The binder covers a patch of β-sheet and neighbouring loops on its target, a secreted protein from Cystobacter. Isoleucines, alanines, a tryptophan and a tyrosine offer nonpolar surface there, alongside charged glutamate, lysine and arginine side chains.

Target sequence: MSKTFLSAVLALTLSATTASADPYWYAIAPAEECKCDGFRTYTGWLTGVPEGQSSTEACYNTPATINNHVFSGADRCIKIGIQVGYFDVGDASCSSTGTDPSLWSCYQDPASTDPACQICQRKLNCDTGQIKRTC

The starting design, a 72-residue minibinder: MILKIKTKKNDKTYYAEVEIEEEDYEHLLREGVGPLPLFLKDPDTDKYVFGIVQYRSKGDKLITSDGDEIKR

Backbone model:
């Protein structure tokens, strides 16, 4: 009884443990022009999405690190032959004032337990909602 | 729809044709600027090379940094 039951359970668990491939960002690159005050857009090609899964869903949920800024997924997702993610990254070369904290609205990154890891959005100077990350 | 993209690099012209939905084309216009990761056909070798095409929107059109319109 127990040996046959354990064998059947083990076979079921082995079948259930097949891991999916994880998607990743390839060829992350900056725009030549600033997005808006304090921000530069980057794009990446989302690669490795398993067949049958939504590439758009994966685009919003695949983490990226760009210039030491952490994203839980792309800010915006567009398909143009391939799945492309858009990331708006804080860039001091795009800011006349640079680091003025009064221009930012910040909260802790919900994907992190580190209270110093914040997501900040630039107030009122960009149509598309400027975002930066401190981690 | 099919976008037809022409870009120049080092006095050499590269081409791409990519399928895009109308909704995504409209998103490109709203982005205003951006780099596009594309596979570009080298007309001399007939092989694809990876490249970044910089674009901006101008009215209802997308223009590469070379001044060429991305054609619908």
């Amino acid at each position: 009884m127990s040996k046959t039951f354990l064998s059947a359970v083990l076979a079921l668990t082995l079948s259930a443990t097949t891991a999916s491939a994880d998607p990743y960002w390839y060829a992350i690159a900056p725009a030549e022009e600033c997005k808006c005050d304090g921000f530069r857009t980057y794009t990446g090609w989302l690669t490795g999405v398993p067949e049958g899964q939504s590439s758009t869903e994966a685009c919003y949920n695949t983490p990226a690190t760009i210039n030491n800024h952490v994203f839980s997924g792309a800010d915006r997702c567009i398909k143009i032959g391939i799945q492309v993610g858009y990331f708006d990254v804080g860039d001091a070369s795009c800011s006349s004032t640079g680091t003025d904290p009064s221009l930012w609205s910040c909260y802790q990154d919900p994907a992190s337990t580190d209270p110093a890891c914040q997501i900040c959005q630039r107030k009122l100077n960009c149509d598309t909602g400027q975002i930066k990350r401190t981690c | 729809m099919i976008l037809k993209i022409k870009t120049k690099k080092n006095d050499k012209t590269y081409y791409a044709e990519v399928e895009i939905e109308e909704e995504d084309y409209e998103h490109l216009l709203r982005e205003g600027v951006g780099p596009l990761p594309l596979f570009l056909k080298d007309p001399d070798t007939d092989k694809y090379v990876f490249g970044i095409v910089q674009y901006r929107s101008k009215g209802d059109k997308l223009i590469t940094s070379d001044g060429d319109e991305i054609k619908r």

Nothing here is measured in a lab: every structure and outcome is a computed prediction. Each variant is built on, and compared with, the best design so far, called the working design. Replaced residues are always the binder's, and the partners they touch are the target's.

## Variant 1

His27, in the binder's helix, rests on target Ile78, while Gly34 grazes Ala31. Do His27Phe and Gly34Ala leave the target bound more firmly?

Prediction: Yes, more firmly, and this becomes the working design. Phe27 keeps Ile78 and adds Arg76, Cys77 and Tyr86, while Ala34 also reaches Tyr86. Extra nonpolar packing from either probably helps.

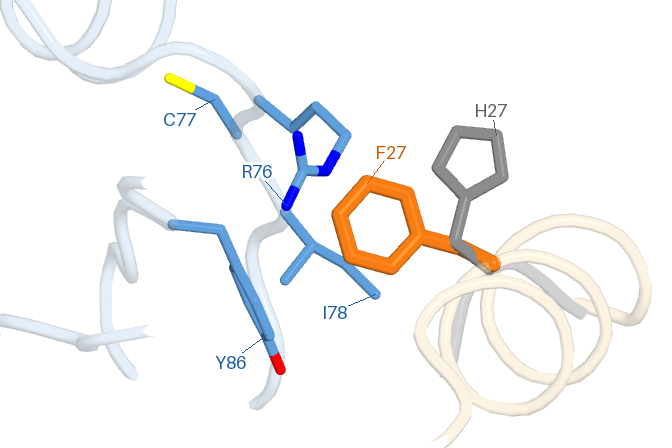
His27Phe by Arg76, Cys77, Ile78 and Tyr86, with the old side chain gray, the new orange and target residues blue. Only one of the repeated predictions is pictured each time, with dashes for its possible hydrogen bonds; the text follows the consensus of the predictions, so the two can differ.

## Variant 2

Ala34 touches target Tyr86, and Arg56 forms a salt bridge with Glu33. If Ala34Gly and Arg56Lys were made, would binding suffer?

Prediction: No, it would hold steady, so the working design stays. Gly34 gives up Tyr86, apparently a dispensable contact, while lysine preserves the salt bridge.

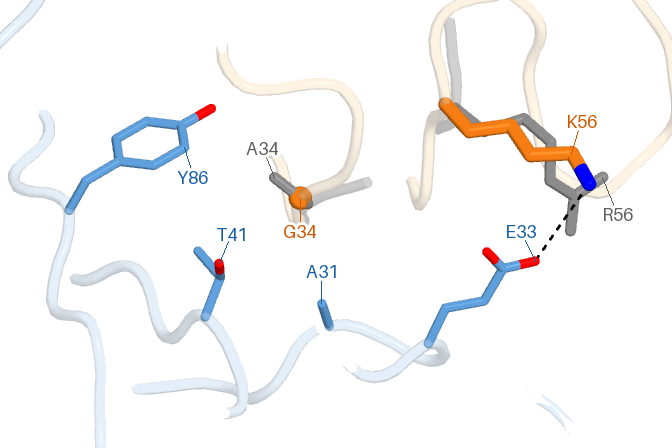
Ala34Gly and Arg56Lys with target Ala31, Glu33 and Tyr86.

## Variant 3

Pro35 sits against target Pro30, Ala31 and Thr43, and Phe50 against Tyr26, Ala27 and Trp45. Would you expect Pro35Asp and Phe50Leu to loosen the binder's hold?

Prediction: Yes, it loosens greatly. Asp35 keeps only Ala31, its backbone now hydrogen-bonding to Tyr86, and Leu50 loses Ala27. Both lost packing and a charge in a mostly nonpolar spot may contribute.

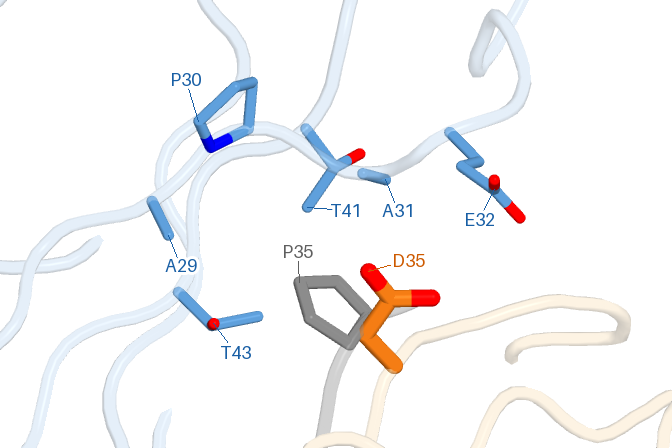
Pro35Asp with target Pro30, Ala31 and Thr43.

## Variant 4

Asp24 touches target Ile78, while Glu31 pairs with Lys35 and Arg76, close to Asp88. Would a variant with Asp24Glu and Glu31Arg beat the working design?

Prediction: Probably not; it would fall short. Glu24 still touches Ile78. Arg31 pairs with Asp88 but faces positive Lys35, and trading two salt bridges for one plus a repulsion plausibly hurts.

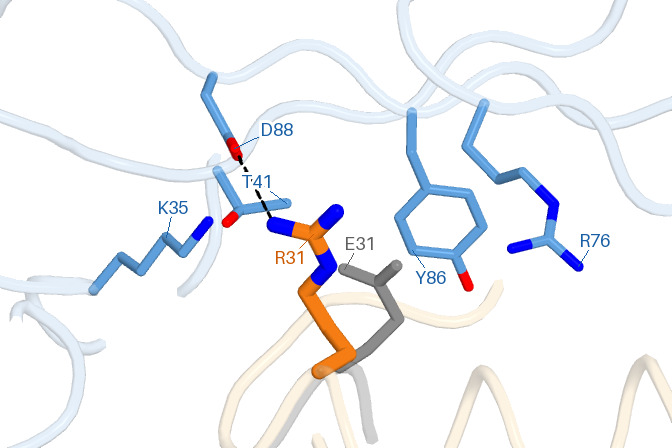
Glu31Arg with target Lys35, Arg76 and Asp88.

## Variant 5

Asp24 lies on target Ile78, and Pro35 on Pro30, Ala31 and Thr43. What do Asp24Asn and Pro35Ala do to complex formation?

Prediction: They leave it about the same. Asn24 adds a hydrogen bond to the Lys79 backbone. Ala35 touches Ala29 and bonds through its backbone to Thr43, suggesting that a small nonpolar residue can stand in for proline.

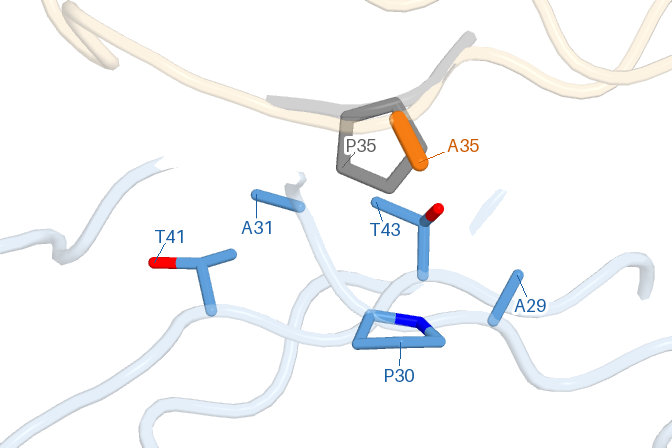
Pro35Ala with target Ala29, Pro30, Ala31 and Thr43.

## Variant 6

Val33 contacts target Glu33, and Pro37 nestles against Ile82 and Val84. Is the target held more firmly with Val33His and Pro37Gly?

Prediction: No, less firmly. His33 still meets Glu33, but Gly37 only skims Trp45 and Ile82. Losing proline's packing and rigidity is a likely cost, though histidine may share the blame.

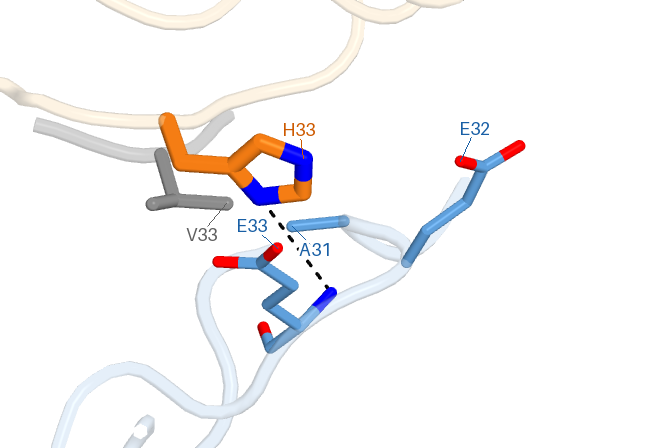
Val33His with target Ala31, Glu32 and Glu33.

## Variant 7

Phe27 covers target Arg76, Cys77, Ile78 and Tyr86, while Pro35 meets Pro30, Ala31 and Thr43. Would binding suffer with Phe27Leu and Pro35Met?

Prediction: Yes, it would. Leu27 loses Cys77. Met35 keeps proline's partners and bonds through its backbone to Tyr86, while the binder's Ile52 and Gln54 lose contacts. The longer side chain may nudge the target's loop away.

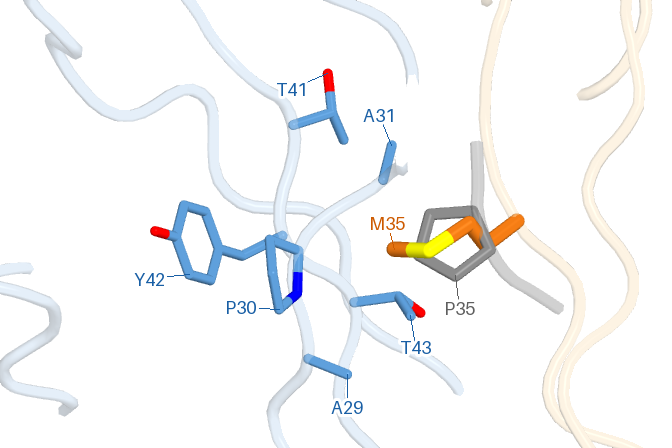
Pro35Met with target Pro30, Ala31 and Thr43.

## Variant 8

Phe50 leans on target Tyr26, Ala27 and Trp45, and Ile52 on Ala29. Should Phe50Val and Ile52Trp loosen the hold?

Prediction: No, the hold is essentially unchanged. Val50 loses Ala27, but Trp52 covers both alanines and hydrogen-bonds to the Ala27 backbone, so the two changes may offset each other.

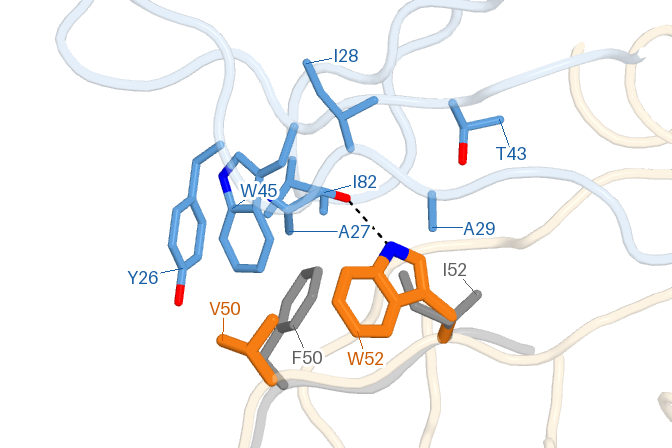
Phe50Val and Ile52Trp with target Tyr26, Ala27, Ala29 and Trp45.

## Variant 9

Pro35 contacts target Pro30, Ala31 and Thr43, while Gln54 hydrogen-bonds to the backbone of Pro30 and Glu32. Would Pro35Phe with Gln54Leu outdo the working design?

Prediction: Probably not; it would fall far short. Phe35 leaves Pro30 and reaches Thr41 and Tyr42, its backbone bonding to Tyr86. Leu54 touches only Glu33. Bulk at one position and lost hydrogen bonds at the other could both matter.

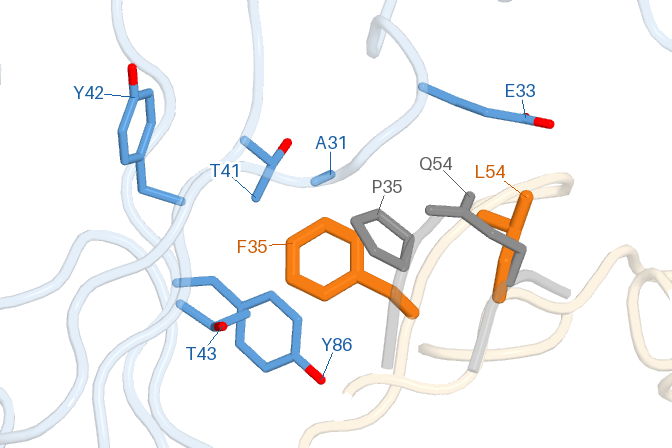
Pro35Phe and Gln54Leu with target Glu33, Thr41, Tyr42 and Tyr86, the old binder overlaid on the new pose.

## Variant 10

Ala34 rests on target Tyr86, and Leu36 on Ile80. How do Ala34Glu and Leu36Val affect complex formation?

Prediction: It is strongly disfavoured. Glu34 gains salt bridges to Lys35 and Arg76, and Val36 keeps Ile80, yet the binder shifts on the target. The new contacts do not explain the loss.

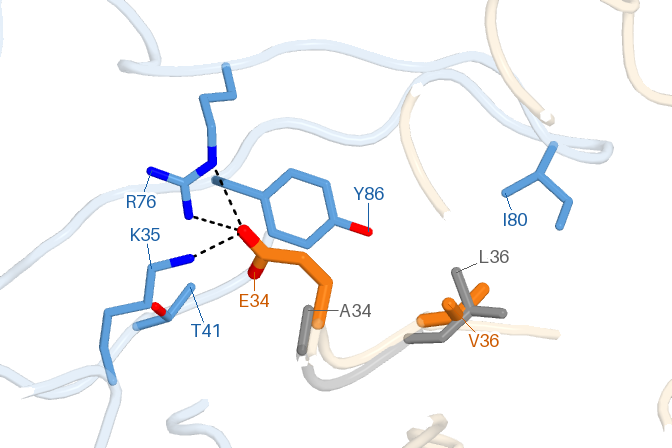
Ala34Glu and Leu36Val with target Lys35, Arg76, Ile80 and Tyr86, the old binder overlaid on the new pose.

## Variant 11

Ala34 meets target Tyr86, and Phe39 lies against Trp45 and Ile82. Do Ala34Gly and Phe39Tyr give a firmer grip?

Prediction: No, a weaker one. Gly34 loses Tyr86, and Tyr39 loses Ile82. Since variant 2 tolerates Gly34, suspicion falls on tyrosine's hydroxyl in a nonpolar patch, though that replacement is not tested alone.

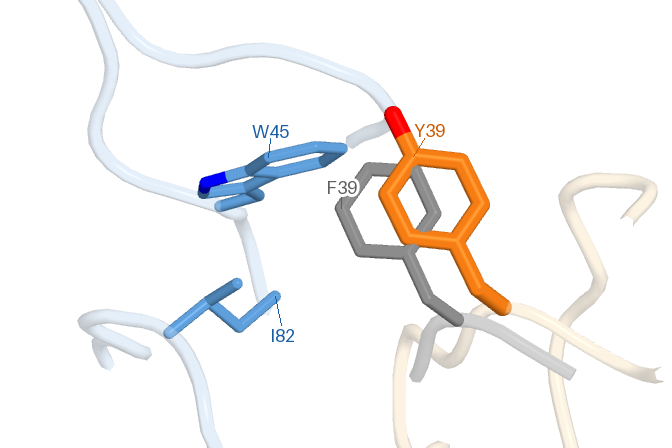
Phe39Tyr with target Trp45 and Ile82.

## Variant 12

Gly32, in a binder loop, has no lasting partner, and neighbouring Val33 touches target Glu33. Would Gly32Pro and Val33Ser harm binding?

Prediction: No, binding would improve, and this becomes the working design. Pro32 settles against Lys35 and Asn125, and Ser33 hydrogen-bonds to the Glu33 backbone. The gain may reflect these contacts, a stiffer loop, or both.

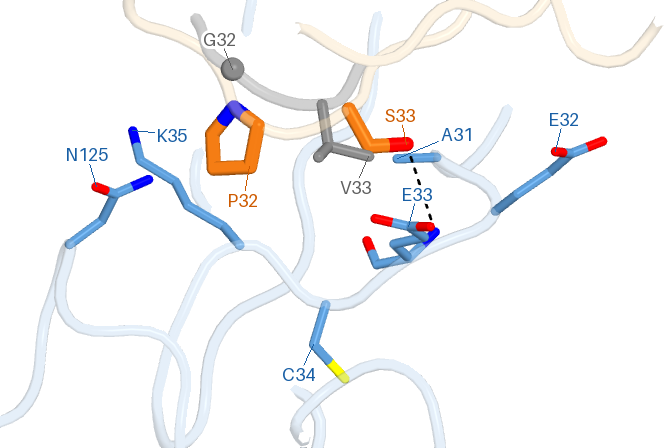
Gly32Pro and Val33Ser with target Glu33, Lys35 and Asn125.

## Variant 13

Arg30 sits near the target's similarly charged Arg76, and Gln54 bonds to the backbone of Pro30 and Glu32. Would you expect Arg30Glu and Gln54Asn to weaken the hold?

Prediction: No, it stays much the same. Glu30 removes the repulsion but finds no stable partner, while the shorter Asn54 bonds only to Glu32. Small gains and losses may cancel.

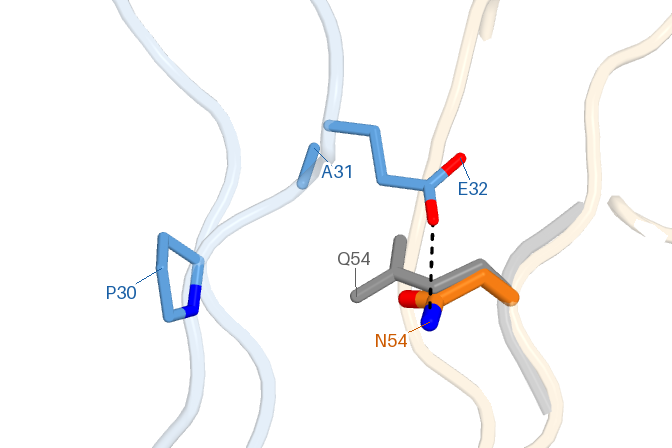
Gln54Asn with target Pro30, Ala31 and Glu32.

## Variant 14

Glu23 brushes target Arg76, while Glu31 pairs with Lys35, bonds to Thr41 and touches Tyr86. Would Glu23Asp with Glu31Gln beat the working design?

Prediction: Probably not; they would be even. The Asp23 backbone bonds to Arg76. Gln31 keeps Tyr86 and hydrogen-bonds to Lys35, so a neutral polar partner for that lysine seems sufficient.

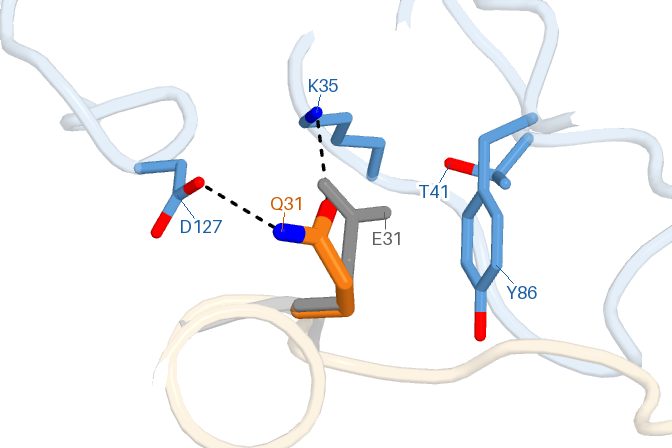
Glu31Gln with target Lys35, Thr41 and Tyr86.

## Variant 15

Arg56 forms salt bridges with target Glu32 and Glu33, and Ser65 hydrogen-bonds to Glu32. What happens to complex formation with Arg56Glu and Ser65Phe?

Prediction: It is disfavoured. Glu56 puts negative charge beside Glu33, Phe65 lies on both glutamates without a hydrogen bond, and the binder's Ser33 loses its contacts. Probably neither an acid nor a greasy ring suits this acidic loop.

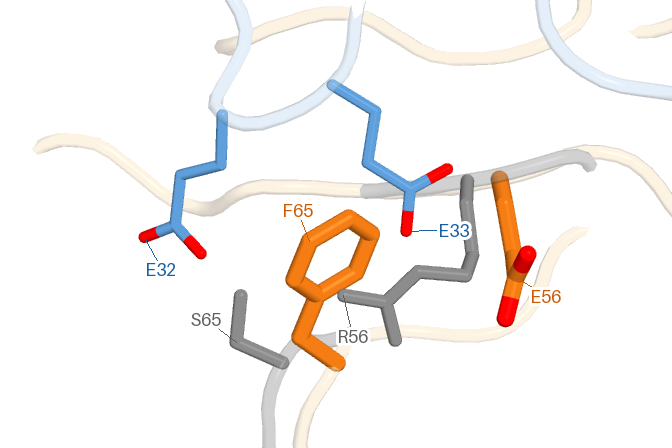
Arg56Glu and Ser65Phe with target Glu32 and Glu33.

## Variant 16

Pro32 touches target Lys35 and Asn125, and Gln54 bonds to Pro30 and Glu32. Do Pro32Gly and Gln54Gly leave the target more firmly bound?

Prediction: No, less firmly. Neither glycine keeps a consistent contact, and the binder's Ser33 lets go of Glu33. Lost contacts and added flexibility are both plausible causes.

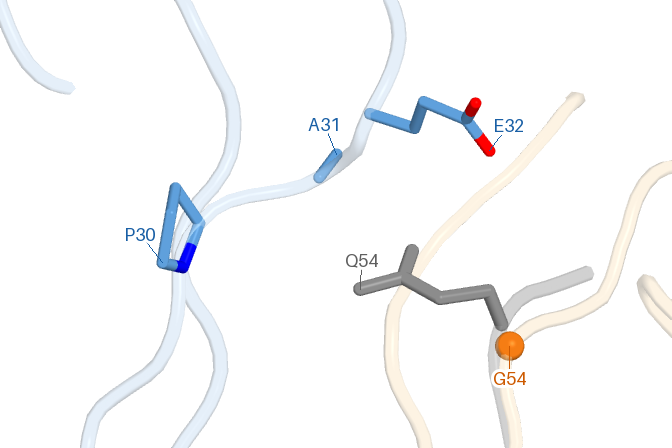
Gln54Gly with target Pro30, Ala31 and Glu32.

## Variant 17

Asp24 now pairs with target Arg76, touches Ile78 and bonds to the Lys79 backbone, while Leu38 rests on Ile80. Would binding suffer with Asp24Tyr and Leu38Tyr?

Prediction: Yes, it would. Tyr24 lies against Ile78 and Lys79, and Tyr38 against Ile80 and Ile82. The added packing apparently cannot repay the loss of aspartate's polar bonds, or the rings may be too bulky.

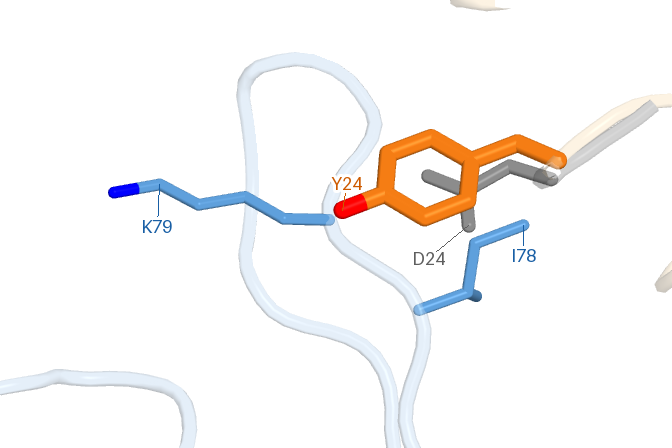
Asp24Tyr with target Ile78 and Lys79, the old binder overlaid on the new pose.

## Variant 18

Gln54 bonds to the target backbone at Pro30 and Glu32, and Arg56 pairs with Glu32 and Glu33. Should Gln54Asp and Arg56Asn loosen the hold?

Prediction: No, it is about unchanged. Asp54 sits against like-charged Glu32, and Asn56 hardly reaches either glutamate. A new bond from the binder's Ser33 to the Glu32 backbone may compensate, but the contacts do not fully explain this tolerance.

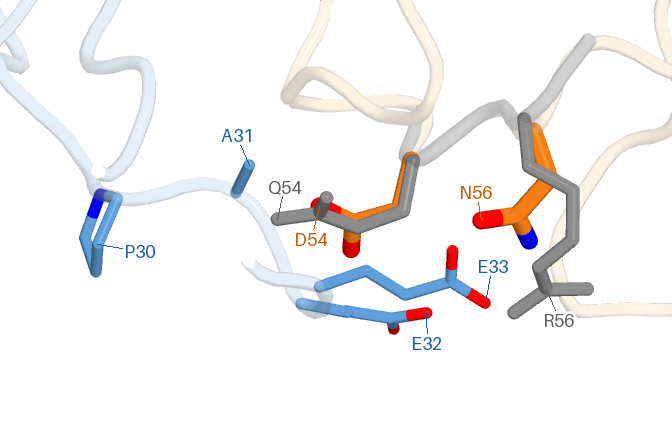
Gln54Asp and Arg56Asn with target Pro30, Glu32 and Glu33.

## What this target wants

The best design is variant 12, carrying His27Phe, Gly32Pro, Val33Ser and Gly34Ala. It is predicted to bind far better than the start, with a confidently modelled interface.

Final sequence: MILKIKTKKNDKTYYAEVEIEEEDYEFLLREPSAPLPLFLKDPDTDKYVFGIVQYRSKGDKLITSDGDEIKR

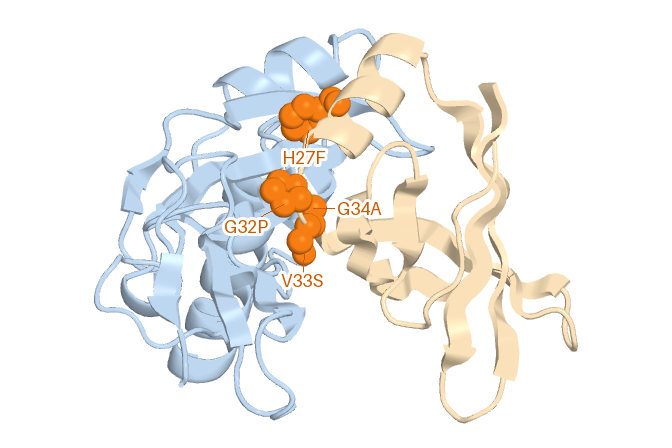
The final complex, target pale blue and binder pale orange, with side chains that differ from the start as orange spheres.

Because the replacements come in pairs, lessons about single positions are inferences. The predictions favour a nonpolar centre on the binder: Phe27 against target Ile78 and Tyr86, Pro37 and Phe39 against Trp45 and Ile82, and hydrophobic cover of Tyr26 and Ala27, which binder positions 50 and 52 can share. Binder positions 34 and 35 do best small and uncharged, with alanine or glycine at 34 and proline or alanine at 35.

Around that centre, the predictions favour Pro32 with Ser33 against the target's loop, an acid or amide at binder position 31 facing Lys35, and modest polar side chains at binder positions 24 and 54. Position 56 tolerates arginine, lysine or asparagine.

On the binder, the predictions argue against bulk or an acid at 35, glutamate at 34 or 56, arginine at 31, tyrosine at 24, 38 or 39, phenylalanine at 65, leucine at 54, and glycine in place of Pro32, Pro37 or Gln54.